Designing a minibinder against a 2Fe-2S cluster binding protein

A surface that mixes acidic side chains, small nonpolar patches and exposed backbone poses a chemical problem: a binder must cover the greasy parts while replacing the water that polar groups give up. Such is this site, built from loops and a helical stretch of a 2Fe-2S iron-sulfur cluster binding domain-containing protein from Pseudomonadota. All structures and binding effects described here are computed, not measured.

Target sequence: MVNVTYIDPAGASVTVGLPQGWSLMQGAVANGVDGILGECGGSCVCATCHCHVEEARLADLPAASADEVDLLDSLPEGRQANSRLACQIKASAAIEGLVVTVVPVQV

Starting binder sequence: GPYRALLAVKKRYFDDVMDIIYDLGEEFARENPGFEIGIEVEERKKRRAIFIYPKDENDEEVLKRYARRLHRRVGEWVMRNQ

Predicted structure:
């Protein structure tokens, strides 16, 4: 199990254990984390799994693909350096204890 | 602000995605009399951002159910057509 903490739009935190190889989106949906819906199944056409990764841990993640970056750049809220799609991050030992903040699609 | 569904699709997929949007809109109108969608499209560097809203603000919950199905259908289509 890989422990990940989600901070929801209201500022509440939820820590969940993910089976190795699960995406952060799968973990959030399975545990009812508010604001991560994953409606497009990781196809990089919707923003329903947009999150901010704590900046100190960015190097622990594989680089975002060009497709993921392009989608994030297309959103009305824009892309920050720590913006990722939760569907594109897989649980592994390298991300143990990772904290992500849910980005609401509409404020 | 009232809820809007969002898709951001590669420009080459736009026509096919618009077909899906309208086809699903017809399905929902049959099940939800009076439901009608409005669409705004914004250009991005490599994509088009498609915002979809209910023409009647009272249909926001219908639009949320529409959006969930729409995102799934478009996502599946995109995965098959990459």
């Amino acid at each position: 199990m890989v422990n990940v903490t989600y901070i929801d739009p209201a500022g509440a935190s939820v820590t969940v254990g993910l089976p190795q190889g699960w995406s952060l989106m799968q973990g959030a949906v399975a545990n009812g984390v508010d604001g991560i819906l994953g409606e497009c199944g990781g196809s990089c056409v919707c923003a329903t799994c947009h999150c901010h990764v704590e900046e100190a841990r960015l190097a622990d993640l594989p680089a975002a693909s060009a497709d993921e970056v392009d989608l994030l750049d297309s959103l009305p809220e824009g892309r920050q350096a720590n913006s990722r799609l939760a569907c594109q991050i897989k649980a592994s030992a390298a991300i143990e204890g990772l904290v992500v903040t849910v980005v609401p699609v509409q404020v | 602000g009232p809820y809007r569904a969002l898709l951001a699709v590669k420009k080459r997929y736009f026509d096919d995605v618009m077909d899906i949007i309208y086809d699903l809109g017809e399905e929902f109108a049959r099940e939800n009399p009076g439901f009608e969608i409005g669409i705004e499209v914004e250009e991005r560097k490599k994509r088009r951002a498609i915002f979809i809203y209910p023409k009647d603000e009272n249909d926001e919950e219908v639009l949320k159910r529409y959006a969930r199905r729409l995102h799934r259908r478009v996502g599946e289509w995109v995965m098959r057509n990459q």

The 82-residue binder lays its first strand against the target's Val45, its loops near the target's Asp67, Asp70 and Ser74, and its second helix along the target loop running from Glu39 to Cys46. Each candidate carries mutations made to the template, the best design so far, and is compared with it.

1. A49D makes predicted binding much weaker, so the starting design remains the template. The binder's Ala49, on the third strand, only grazes the target's Ser74, and with aspartate there, no reliable complex emerges. A larger, charged group probably fits poorly so close to an acidic surface.

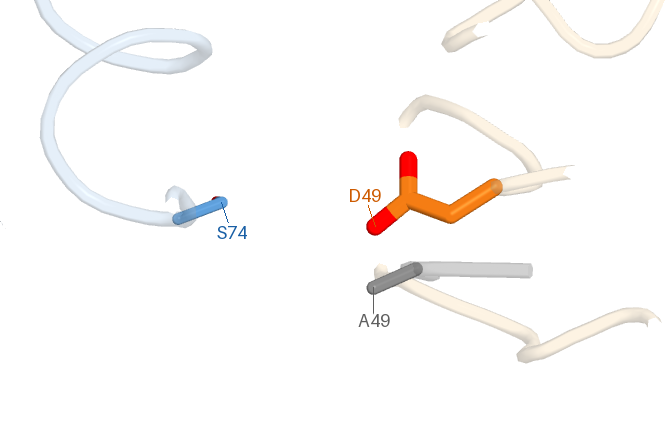
The A49D mutation beside target Ser74, with the old side chain in gray, the new one in orange and target residues in blue. Each close-up shows one of several predicted models, with close polar atoms joined by dashes; the text goes by what most predictions agree on, which may be fewer bonds.

2. M79R is predicted to destabilize the complex and is dropped. On the second helix, binder Met79 rests against target Ser43. Arginine instead hydrogen-bonds to that serine and to the target's Gly41 backbone, while the backbone of binder Gly75 also bonds to the serine. These bonds may not repay the lost packing and the cost of stripping water from a charge.

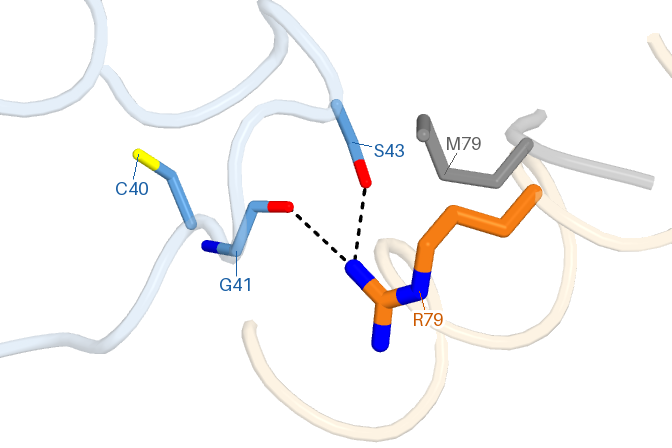
M79R with target Cys40, Gly41 and Ser43.

3. With R44K, predicted binding is stronger, and this candidate becomes the template. The binder's loop residue Arg44 lies against target Ser74 and hydrogen-bonds to its backbone. Lysine keeps the packing and the positive charge but gives up the bond, so the contacts do not explain the gain.

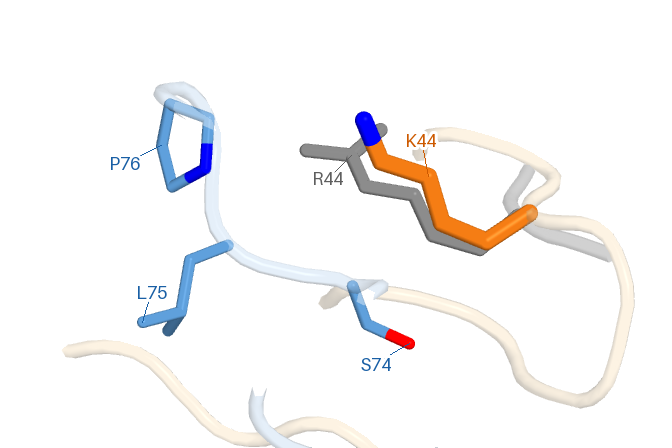
R44K with target Ser74, Leu75 and Pro76.

4. A8S leaves predicted binding about the same and is not kept. Binder Ala8, on the first strand, makes a backbone-to-backbone hydrogen bond with target Val45. Serine preserves it, packs against target Leu71 and bonds to target Ser74, which binder Ala49 now also presses against. The hydroxyl perhaps gains only as much as it loses by leaving water.

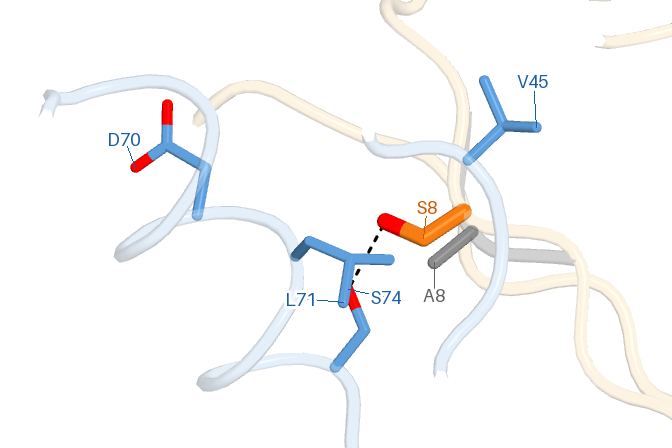
A8S with target Val45, Asp70, Leu71 and Ser74.

5. Y3R+R68A is predicted to destabilize the complex greatly and is set aside. Binder Tyr3 covers target Val107, whereas arginine only brushes target Gln106. Shortening binder Arg68 removes its packing on target Glu39. The binder shifts and, despite new contacts elsewhere, its His71 and Arg72 lose their hydrogen bonds to that glutamate. Either mutation could be responsible.

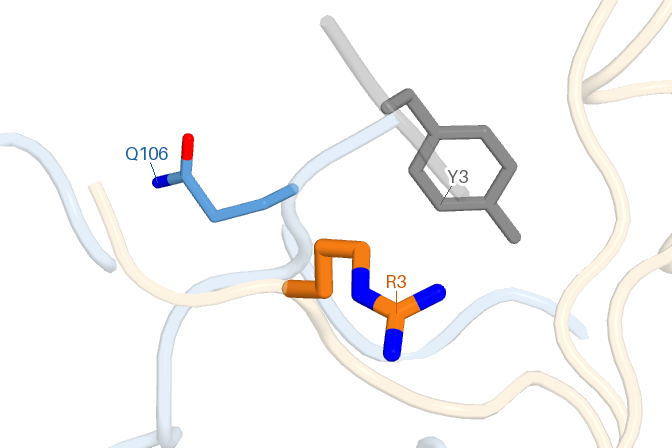
Y3R near target Gln106, with the old binder laid onto the new pose.

6. Predicted binding is far weaker with R72Y+Q82Y, and the template stands. The backbone of binder Arg72 hydrogen-bonds to that of target Glu39, but tyrosine hardly reaches this residue. At the binder's C-terminus, Gln82 skims target Asp67, while Tyr82 finds no lasting partner. The lost backbone bond is a plausible cause, though the mutations are not separated.

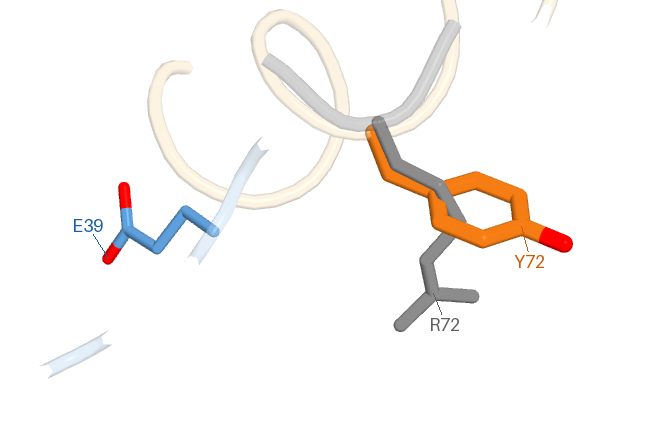
R72Y beside target Glu39.

7. G1M+V9W gives much weaker predicted binding and is discarded. Binder Gly1 scarcely meets target Val107, whereas binder Val9, on the first strand, packs against target Val45. The candidate has no dependable binding arrangement. Tryptophan may be too bulky for a strand lying so close to the target, but the methionine could also contribute.

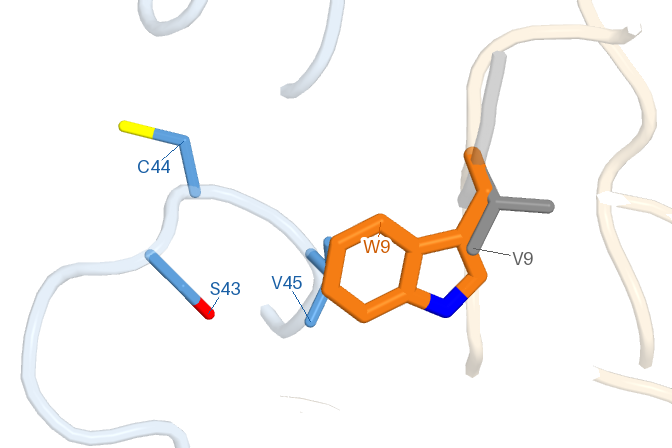
V9W with target Ser43, Cys44 and Val45, the variant laid onto the earlier design's pose.

8. R72A has no appreciable effect on predicted binding, so the template is unchanged. Binder Ala72 makes the same backbone hydrogen bond to target Glu39 as arginine does. This helix position appears to work through its main chain, with no need for a long, charged side chain.

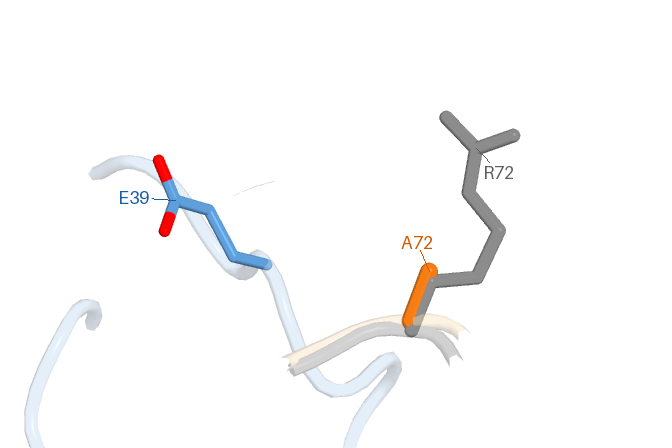
R72A beside target Glu39.

9. R4H+L6A is predicted to destabilize the complex severely and is not adopted. In the template, binder Arg4 lightly touches target Gln106 and Val107, and binder Leu6 sits loosely by target Val45, Cys46, Leu75 and Pro76. The candidate cannot be placed with confidence. Alanine may leave this largely nonpolar patch uncovered, although the histidine's share is unknown.

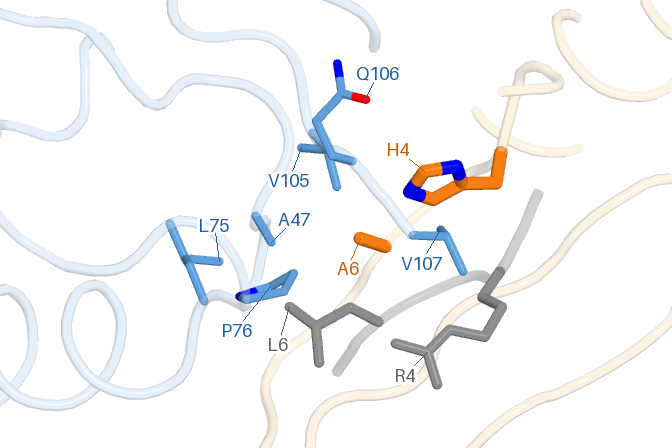
L6A and R4H with target Ala47, Leu75, Pro76, Val105, Gln106 and Val107.

10. L6F+R72A is predicted to stabilize the complex, and both mutations enter the template. Where leucine makes glancing contact, binder Phe6 packs against target Ala47, Leu71, Ser74, Leu75 and Pro76. Binder Ala72 retains the backbone bond to target Glu39. Because R72A alone is neutral, the gain most likely comes from the broad aromatic ring filling space that leucine leaves open.

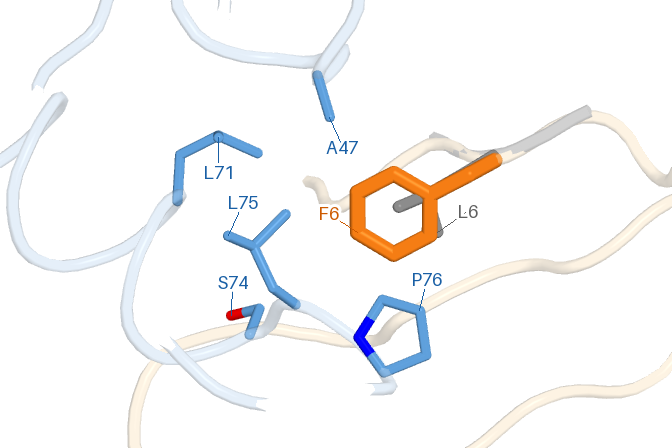
L6F with target Ala47, Leu71, Ser74, Leu75 and Pro76.

11. With Y3P+H71R, predicted binding is stronger, and the pair is carried forward. Binder position 3 stays at the fringe, near target Gln106. On the second helix, binder His71 hydrogen-bonds to target Glu39 and packs against it, Cys40 and Cys46. Arginine keeps that packing, reaches target Thr48, forms a salt bridge with the glutamate and bonds to the target's Val107 backbone. Binder Leu63 and Lys64 also settle onto that valine, and binder Glu60 bonds to target Gln106. Arginine's reach and charge offer an explanation, but the proline may help too.

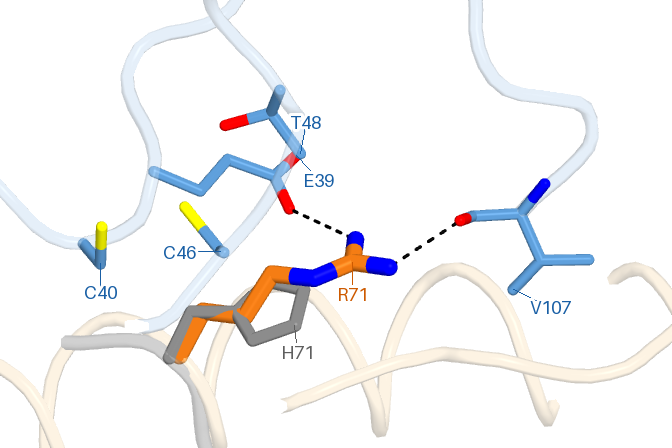
H71R with target Glu39, Cys40, Cys46, Thr48 and Val107.

12. G1Y+R71I weakens predicted binding sharply and is rejected. Binder Gly1 is marginal to the interface, and tyrosine makes no stable contact. Binder Ile71 still packs on target Glu39, Cys40 and Cys46, but loses the salt bridge and the reach to target Thr48 and Val107. Binder Glu60 and Leu63 also release the target's tail. Packing alone seems insufficient here, though the tyrosine's effect is not isolated.

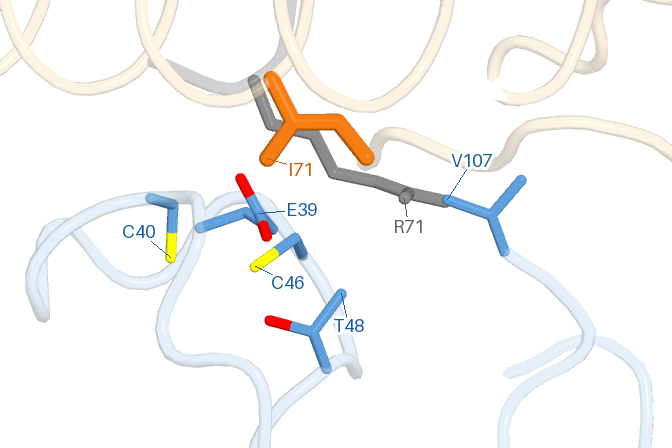
R71I with target Glu39, Cys40, Cys46, Thr48 and Val107.

13. For E60D+V78L, the prediction is much weaker binding, so neither second-helix mutation is retained. Binder Asp60, shorter than glutamate, loses the hydrogen bond to target Gln106. Binder Leu78 contacts target Ser43 and Val45 as valine does, but its neighbor Met79 leaves the serine, and binder Lys64 leaves target Val107. Too little reach at one position, too much bulk at the other, or both could be the cause.

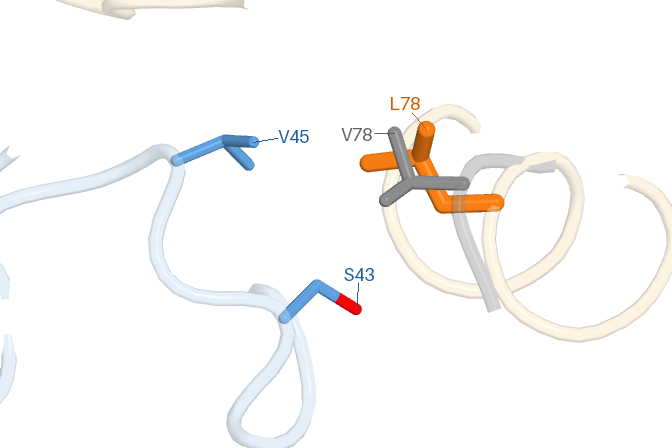
V78L with target Ser43 and Val45.

14. R47W is predicted to destabilize the complex substantially, and the template keeps arginine. From a binder loop, Arg47 forms a salt bridge with target Asp67, hydrogen-bonds to the backbones of target Cys44 and Asp67, and lies across target Asp70 and Leu71. Tryptophan preserves only the packing, and nearby binder Lys44 and Lys46 lose their contacts. This single mutation suggests that the spot needs arginine's charge and hydrogen-bond donors as well as its size.

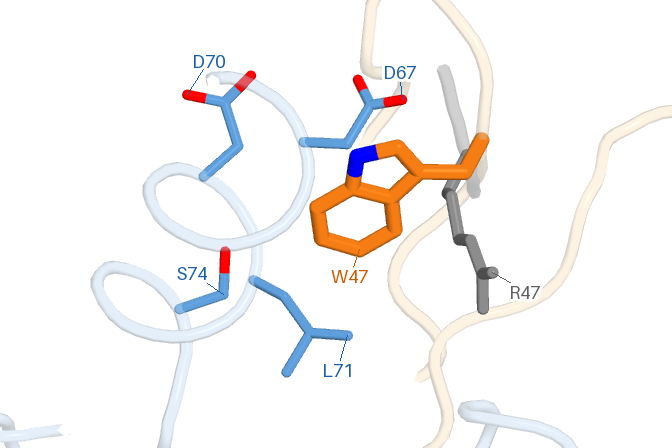
R47W with target Asp67, Asp70, Leu71 and Ser74, the old binder laid onto the new pose.

15. Predicted binding is far weaker for R4F+V9Y, which goes no further. Binder Phe4 packs on target Pro76 and Gln106, where arginine is peripheral, and binder Tyr9 keeps valine's contact with target Val45. However, binder Phe6 pulls away from target Ala47 and Leu71, and binder Glu60 loses its hydrogen bond. Either new ring may unseat the first strand.

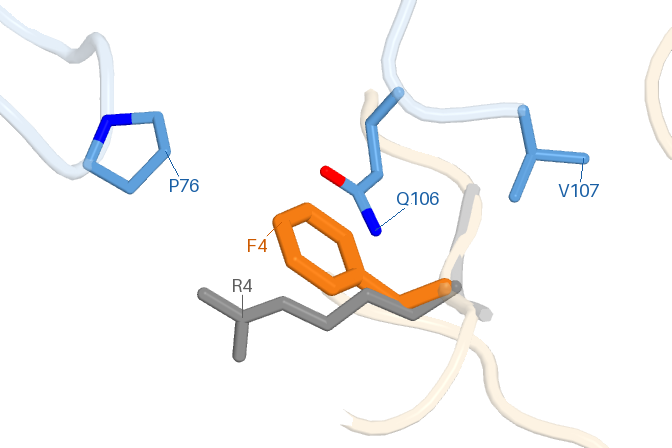
R4F with target Pro76, Gln106 and Val107.

16. F6S+K44E brings a large predicted destabilization and is abandoned. No convincing complex is found. Serine removes the binder ring that covers the patch around target Leu75 and Pro76, while glutamate reverses the charge of binder Lys44, which rests on target Ser74 near acidic residues. Both are plausible liabilities.

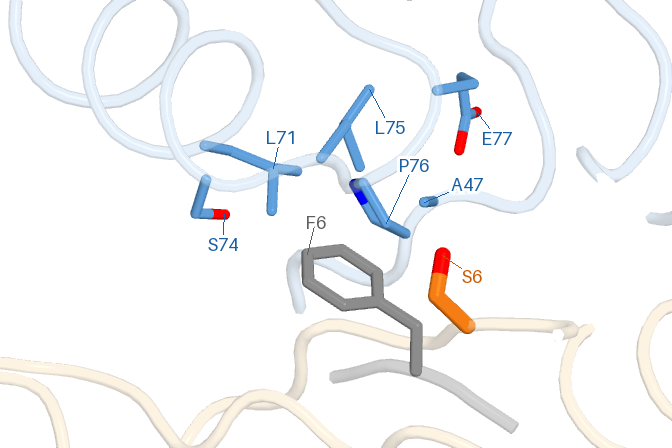
F6S with target Ala47, Leu71, Ser74, Leu75, Pro76 and Glu77.

17. R47E+E60L also makes predicted binding much weaker, leaving the template in place. The binding arrangement becomes uncertain. Binder Glu47 would bring negative charge to target Asp67 and Asp70, and binder Leu60 cannot make a side-chain hydrogen bond to target Gln106. Repulsion fits the lesson of R47W, but cannot be assigned the whole loss.

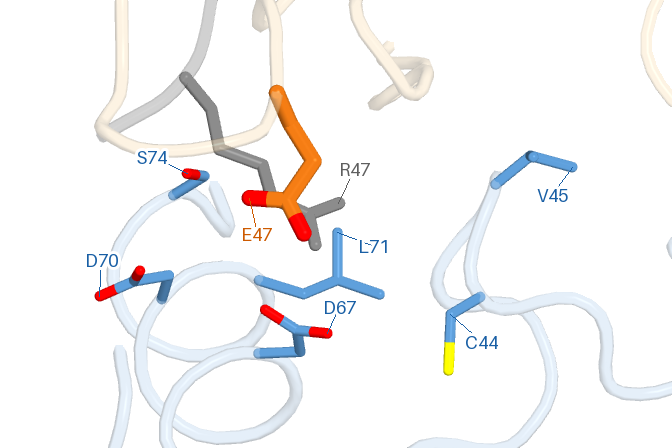
R47E with target Cys44, Val45, Asp67, Asp70, Leu71 and Ser74.

18. A49L+R68L is predicted to destabilize the complex strongly and is not taken up. Binder Leu49 presses on target Ser74, which alanine only grazes, while binder Phe6 loses that serine along with target Ala47 and Leu71. Binder Leu68 still packs on target Glu39 but lacks arginine's complementary charge. Crowding at position 49 would fit the aspartate result too, although the lost charge may also matter.

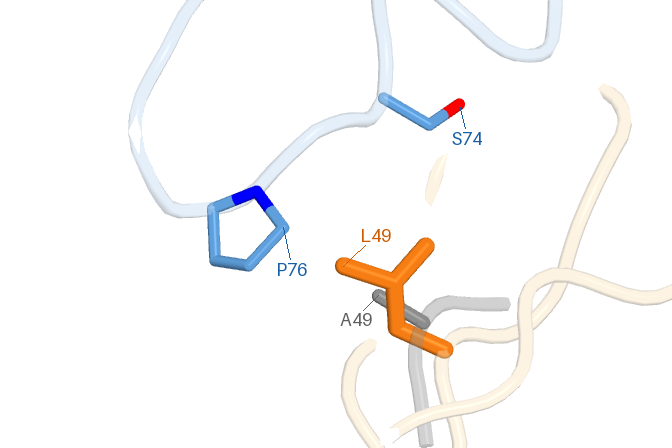
A49L with target Ser74 and Pro76.

19. With R4H+F51W, predicted binding is much weaker, and the template is retained. Binder His4 stays at the edge of the interface. On the third strand, binder Trp51 packs on target Pro76 as phenylalanine does, but binder Phe6 loses that proline and target Leu71, and binder Glu60 loses target Gln106. The larger ring may displace Phe6, yet R4H appears in both this candidate and candidate 9 and could itself be harmful.

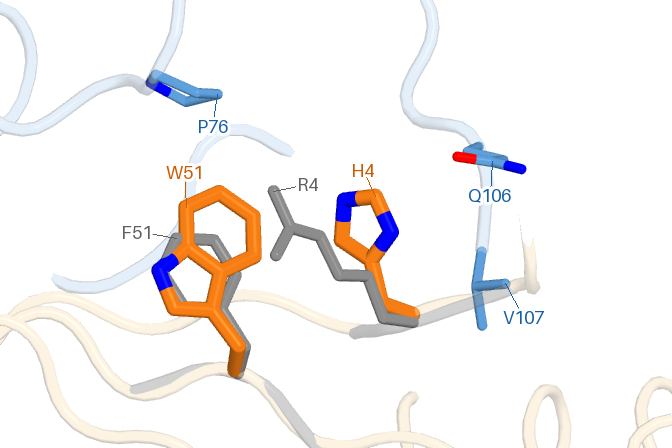
R4H and F51W with target Pro76, Gln106 and Val107.

The best design overall is candidate 11, which carries Y3P+L6F+R44K+H71R+R72A. Its interface is modelled with confidence, and its predicted binding is much stronger than that of the starting design.

Final binder sequence: GPPRAFLAVKKRYFDDVMDIIYDLGEEFARENPGFEIGIEVEEKKKRRAIFIYPKDENDEEVLKRYARRLRARVGEWVMRNQ

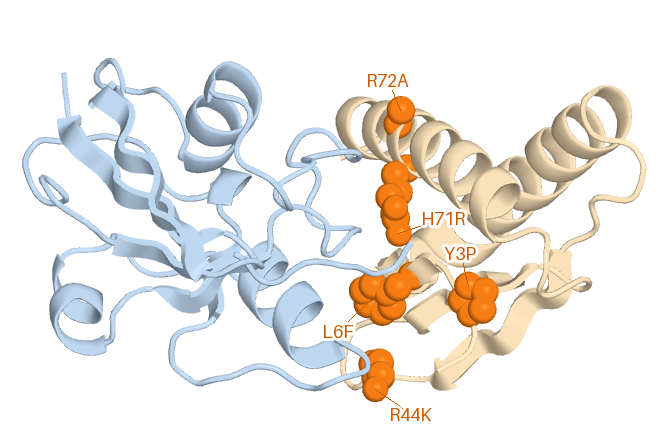
The final complex, with the target in pale blue, the binder in pale orange and side chains that differ from the start as orange spheres.

For this target, the predictions favor an aromatic ring and well-placed positive charges. Binder Phe6 covers the patch formed by target Ala47, Leu71, Ser74, Leu75 and Pro76, with binder Phe51 alongside. Binder Arg47 pairs with target Asp67 and nearby backbone, while binder Arg71 links target Glu39 to the C-terminal Val107. Lysine is preferred to arginine at binder position 44.

The modelled interface also rests on binder Leu7 and Val9 against target Val45, and binder Val78 and Met79 against target Ser43. Binder Lys10, Lys46 and Arg68 meet the target's acids, and binder Glu60, Leu63 and Lys64 hold its tail. Binder positions 8 and 72 bond through their backbones, so alanine suffices.

The predictions argue against acid at binder position 49, tryptophan at 47 and arginine at 79. Less certainly, since these mutations come in pairs, they discourage shrinking binder Phe6, replacing Arg4, Glu60, Arg68 or Arg71, putting acid at 44 or 47, and adding bulk at 9, 49, 51 or 78. They favor keeping the ring seated and the arginines paired over simply adding hydrogen bonds or bulk.